Researcher: Which surface of the target, a bacterial NlpC/P60 domain-containing protein, does this nanobody cover?

The target sequence is MSSSQRAAFVSTVLSQMHAPYRWGGKGERDPSTGQRVFDCSGLVTWALREVGGPDWRATHHTGRLWTECARLELGDLVLPGDLVLYHRLGDPTKPEHVMVVVGYAVGIVVGASGGDRKTLTLADAARDDAKVKAFSSLDYRARRMPGIVRLPFTS

The starting nanobody is QVQLVEYGGGSVQAGGYLRLSCVASGSVSSFANMGWYRQAPGKERELVASISDTGNEHYADSVKGRFTISRDNAKNTVYLQMNSLKPEDTAVYYCAAWFRAGFGGVYWGQGTQVTVSS

Modeller: Mostly loops. Numbering each chain sequentially, without an antibody scheme, the target's Gly90 to Thr93 stretch meets binder framework residues Tyr37, Leu47 and Trp108, CDR2 residues Ser50 and His58, and CDR3 residues Trp98 and Val106. CDR3 also reaches the target's Leu74, Met145 and Ile148. All structures and binding outcomes here are computer predictions, not measurements.

Researcher: Take W98A/A101G/G102H/G104S. Binder Trp98 rests against target Pro92 and Met145. Ala101 and Gly102 skim the target around Pro146, and Gly104 brushes its Leu72 and Glu73. What happens?

Modeller: The mutant is predicted to bind more weakly than the parent sequence, meaning the best design so far. It has no reliable placement on the target. Losing the large indole may matter, but the edits cannot be separated.

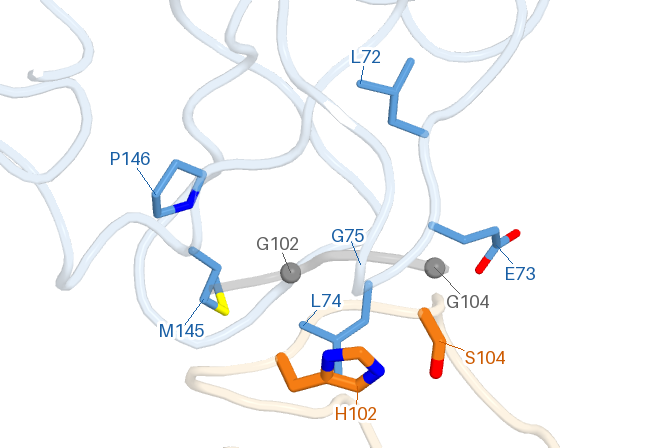
G104S and G102H are overlaid on the parent pose near target Leu72, Glu73 and Pro146, with old side chains gray, new ones orange and target residues blue. Here and below, any dashes link polar atoms that lie close in one sampled model; the text follows the consensus of the predictions, so the two can differ.

Researcher: What about S50I/F103W/G105A? Binder Ser50 hydrogen-bonds to the target's Gly90 backbone, Phe103 lies against its Leu74 and Ile148, and Gly105 grazes its Trp66 and Arg71.

Modeller: These edits are predicted to diminish binding, and the new contacts are uncertain. Isoleucine lacks serine's hydroxyl, so a lost hydrogen bond is one possible cause.

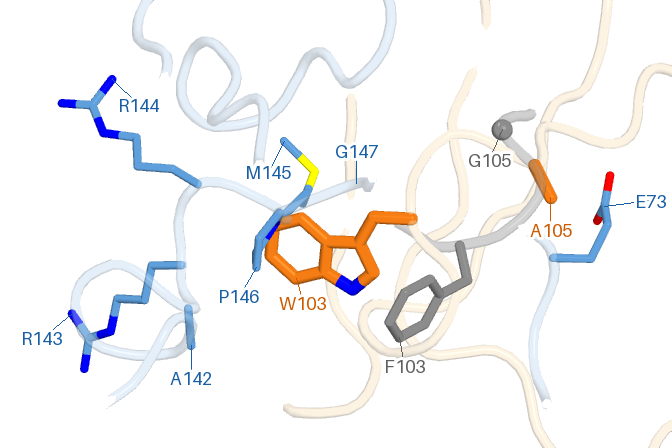
F103W and G105A are overlaid on the parent pose near target Glu73, Arg143 and Met145.

Researcher: And W98V alone, replacing the ring against target Pro92 and Met145?

Modeller: It is predicted to bind more weakly. No dependable structure emerges, but valine is also hydrophobic, so the indole's reach and flat face probably matter.

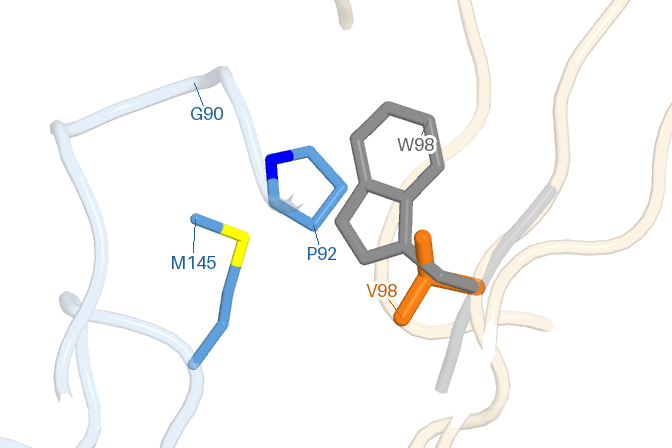
W98V is overlaid on the parent pose beside target Gly90, Pro92 and Met145.

Researcher: S50F/R100Y/F103I changes the serine bonded to target Gly90, the phenylalanine on target Leu74 and Ile148, and binder Arg100, which skims target Ala142, Met145 and Pro146.

Modeller: The combination is predicted to diminish binding, leaving the geometry unresolved. A bulky ring replacing Ser50 could crowd the target loop, though either other edit may contribute.

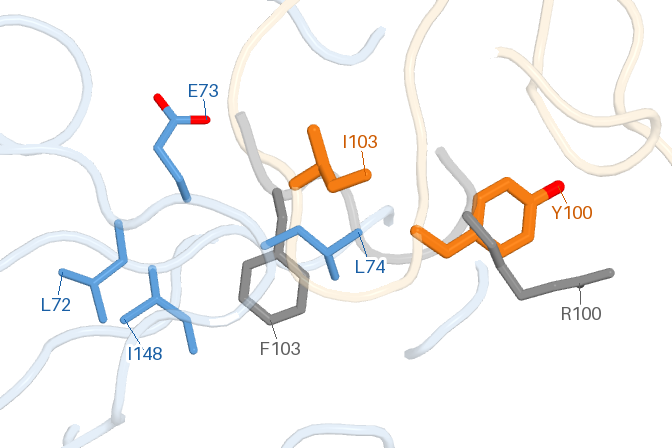
F103I and R100Y are overlaid on the parent pose near target Glu73, Leu74 and Ile148.

Researcher: How does H58G/R100K/G104R/V106F fare? Binder His58 touches target Gly90 and Val106 touches target Pro92, while Arg100 and Gly104 make only glancing contact.

Modeller: Weaker binding is predicted, with no trustworthy arrangement of the chains. Removing the histidine ring and enlarging the valine might spoil the fit around that target loop.

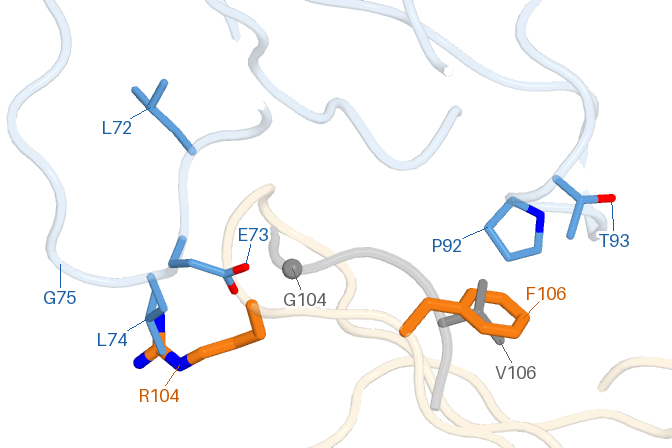
G104R and V106F are overlaid on the parent pose near target Glu73, Pro92 and Thr93.

Researcher: A101Q/F103M/G104D/V106Y stays within CDR3, changing the lightly engaged Ala101 and Gly104 and the side chains against target Leu74, Ile148 and Pro92.

Modeller: This mutant is predicted to bind more weakly. Its position is unsettled, so contacts cannot tell us why.

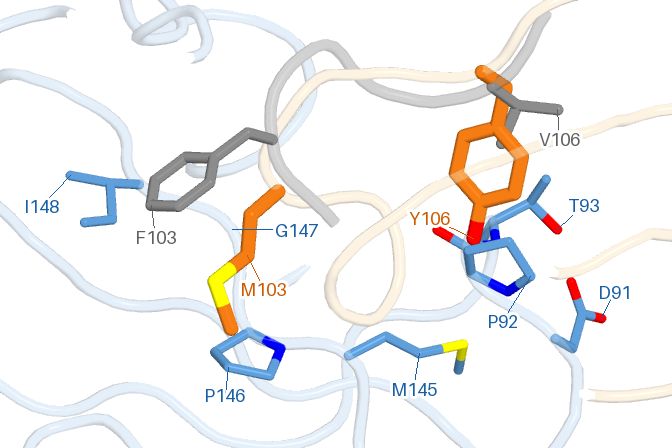
F103M and V106Y are overlaid on the parent pose near target Pro92, Met145 and Ile148.

Researcher: What does V106A do to the side chain beside target Pro92?

Modeller: Trimming it is predicted to diminish binding. The resulting pose is unclear, but alanine is probably too short to cover the proline ring.

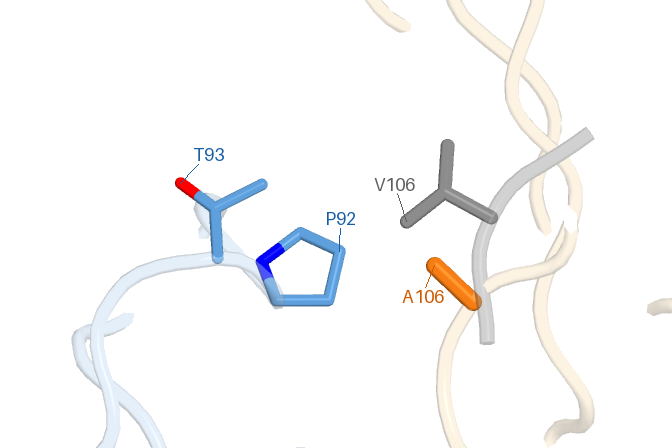
V106A is shown with target Pro92 and Thr93.

Researcher: G105E puts an acid where glycine grazes target Trp66 and Arg71. What follows?

Modeller: It is predicted to boost binding, and joins the parent sequence. Binder Glu105 makes no persistent target contact, so a salt bridge cannot take the credit. An effect on CDR3's shape is possible.

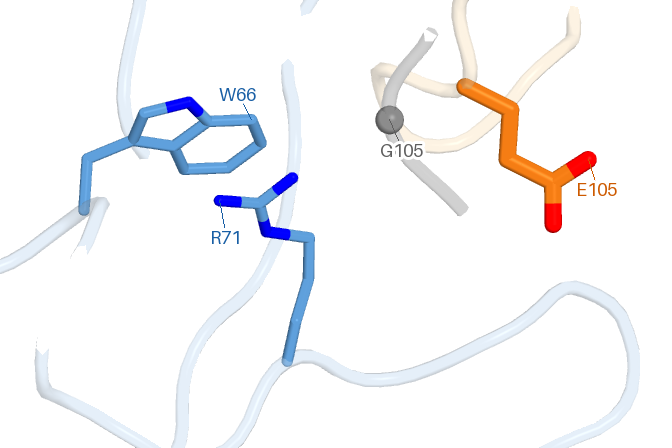
G105E is shown with target Trp66 and Arg71.

Researcher: On that background, what about S50G, removing the hydroxyl that bonds to target Gly90?

Modeller: The mutant is predicted to bind far more weakly, and finds no convincing placement. This isolated edit suggests the hydrogen bond matters, although glycine could also loosen CDR2.

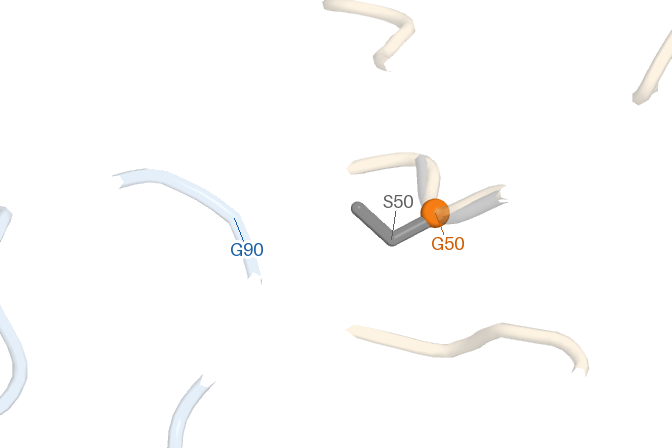
S50G is overlaid on the parent pose beside target Gly90.

Researcher: And G104S? Binder Gly104 now brushes target Trp66, Arg71, Pro146 and Gly147.

Modeller: Predicted binding is essentially unchanged, so the parent sequence keeps glycine. Serine finds no lasting partner on the target, which may explain why it adds nothing here.

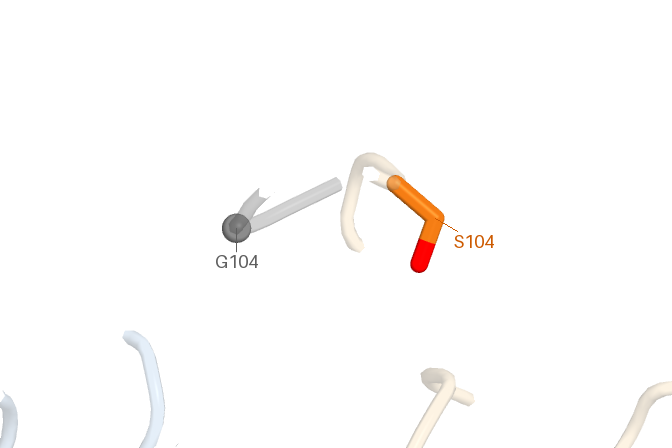
G104S is shown with the old binder overlaid on the new pose and no target residue near enough to draw.

Researcher: Consider S50G/F99T/R100T/F103W. Binder Ser50 bonds to target Gly90, Phe99 has no stable contact, Arg100 skims target Ala142 and Met145, and Phe103 meets target Glu73, Leu74 and Ile148.

Modeller: Together they are predicted to diminish binding greatly, with no credible pose. S50G alone carries a large penalty, so this says little about the other edits.

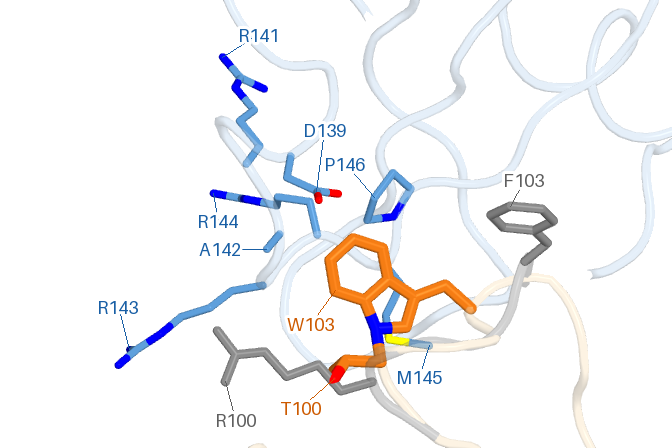
F103W and R100T are overlaid on the parent pose near target Ala142, Arg143 and Met145.

Researcher: What of H58I/F103L/V106I? Binder His58 sits against target Leu89 and Gly90, Phe103 against target Glu73, Leu74 and Ile148, and Val106 against target Pro92.

Modeller: This mutant is predicted to bind more tightly and becomes the parent sequence. Ile58 retains only target Leu89, Leu103 keeps phenylalanine's partners, and Ile106 reaches target Thr93 as well as Pro92. Isoleucine's extra carbon at 106 plausibly fills that space better, but no mutant isolates it.

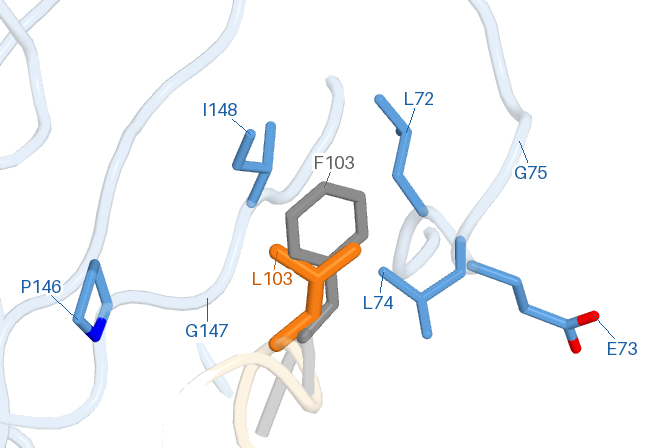
F103L is shown with target Glu73, Leu74 and Ile148.

Researcher: I58H/L103F/G104S/E105K reverts the residues touching target Leu89 and the Leu74 patch. It also replaces binder Gly104, grazing target Trp66 and Met145 to Gly147, and reverses the charge of the unengaged Glu105.

Modeller: It is predicted to boost binding greatly, and all four edits carry forward. His58 regains target Gly90. Phe103 occupies a different site, against target Trp66, His87, Pro92 and Met145, while Ser104's backbone hydrogen-bonds to target Arg71. Lys105 has no lasting contact. Perhaps a rearranged CDR3 gives the phenyl ring better, partly aromatic surroundings. Since G104S alone is neutral in the earlier background, any benefit from it seems to depend on context.

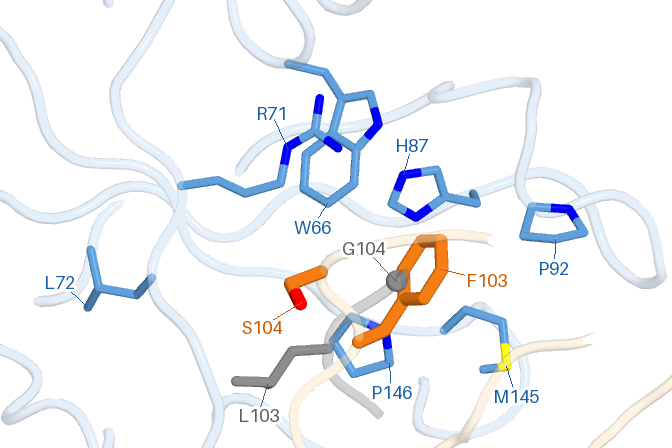
L103F and G104S are shown with target Trp66, Arg71, His87, Pro92 and Met145.

Researcher: How about H58D/W98A/G102H/S104G? Binder His58 covers target Leu89 and Gly90, Trp98 covers target Pro92 and Met145, Gly102 brushes target Leu74, and Ser104 bonds to target Arg71.

Modeller: Much weaker binding is predicted, without a dependable structure. Losing Trp98 is a likely contributor, given W98V, and aspartate at 58 might be repelled by target Asp91.

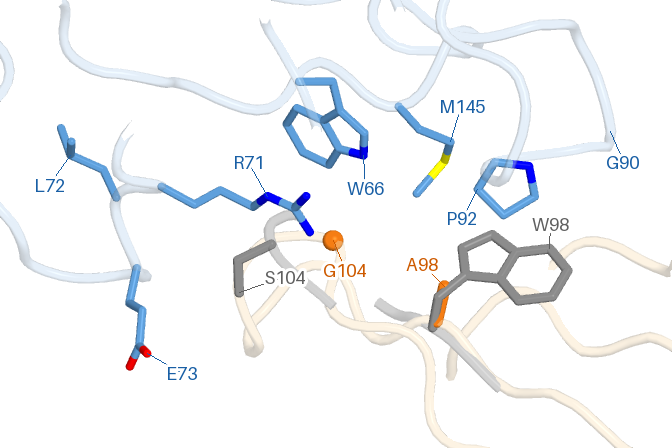
S104G and W98A are overlaid on the parent pose near target Arg71, Pro92 and Met145.

Researcher: What if S104N alone changes the residue whose backbone bonds to target Arg71?

Modeller: Binding is predicted to stay about level, so serine remains. Asn104 nestles against target Trp66, His87 and Met145, hydrogen-bonding to His87 and the backbones of Pro92 and Met145, while its own backbone pairs with that of target Pro146. Meanwhile, binder Phe103 leaves target Trp66, His87 and Pro92 for Leu72, Glu73 and Leu74. The new bonds may merely compensate for displacing the ring.

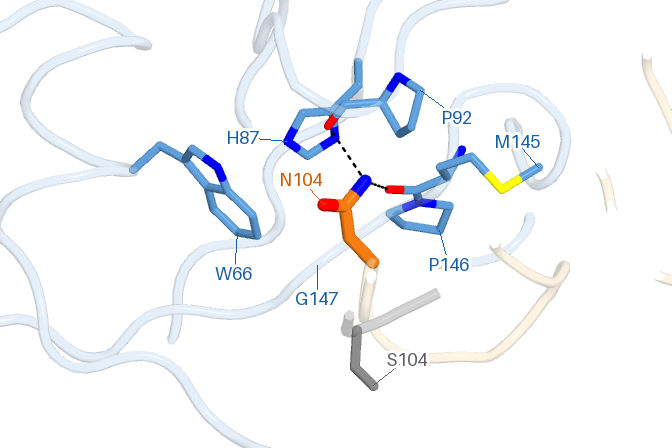
S104N is shown near target Trp66, His87 and Met145, with the old binder overlaid on the new pose.

Researcher: N56S/G102M/S104E alters that same serine, plus binder Asn56 and Gly102, which lightly touch target Arg143 and Leu74 respectively.

Modeller: These edits are predicted to diminish binding sharply. The pose shifts, Met102 meets target Leu138 and Pro146, and neither Ser56 nor Glu104 holds a contact. Binder Phe103 trades target Trp66, His87 and Pro92 for Leu74 and Ile148. Methionine's packing apparently cannot repay that move and the lost Arg71 bond.

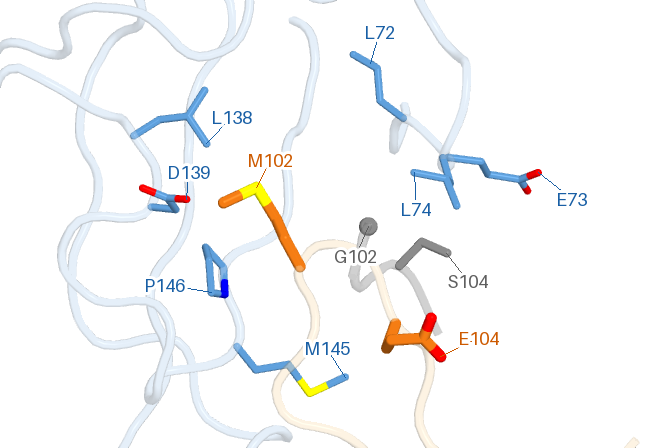
G102M and S104E are shown with target Leu74, Leu138 and Pro146.

Researcher: And F103L by itself, with the ring starting against target Trp66, His87, Pro92 and Met145?

Modeller: The mutant is predicted to bind more weakly. Leucine keeps those neighbours and adds a bond between its backbone and that of target Pro146, so the contacts alone do not explain the loss. A flat aromatic ring probably fills this site better. In the earlier favorable mutant containing F103L, leucine occupies a different patch and comes with other edits.

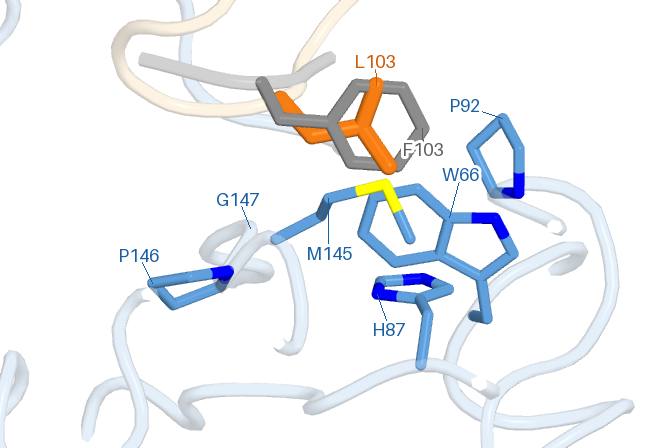
F103L is shown with target Trp66, His87, Pro92, Met145 and Pro146.

Researcher: Which design comes out best overall?

Modeller: The one carrying G104S/G105K/V106I relative to the start. It is predicted to bind far more tightly, with a confidently modelled interface.

Its sequence is QVQLVEYGGGSVQAGGYLRLSCVASGSVSSFANMGWYRQAPGKERELVASISDTGNEHYADSVKGRFTISRDNAKNTVYLQMNSLKPEDTAVYYCAAWFRAGFSKIYWGQGTQVTVSS

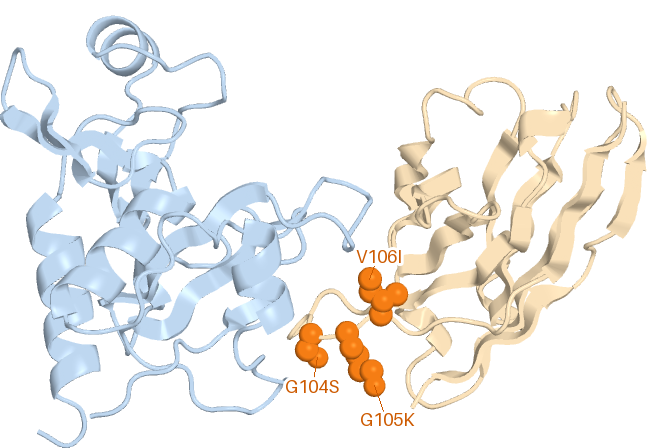
The final complex shows the target in pale blue and the binder in pale orange, with the G104S/G105K/V106I side chains as orange spheres.

Researcher: So what does this target want from a binder?

Modeller: The predictions favor a close fit around its Leu89 to Thr93 loop. On the binder, that means a small hydrogen-bonding serine at 50, a broad tryptophan at 98 and a branched aliphatic residue at 106, isoleucine in the best design. His58 also lines this loop, as do the untested Tyr37, Leu47 and Trp108, with Tyr37 hydrogen-bonding to target Asp91.

They also favor binder Phe103 seated among target Trp66, His87, Pro92 and Met145, with Arg100 against that methionine. Neutral, polar serine or asparagine suits binder position 104, while 105 accommodates either charge and may act through loop shape. They disfavor shrinking Trp98 or residue 106, removing the Ser50 hydroxyl, swapping the seated Phe103 for leucine, and displacing that ring without compensating contacts.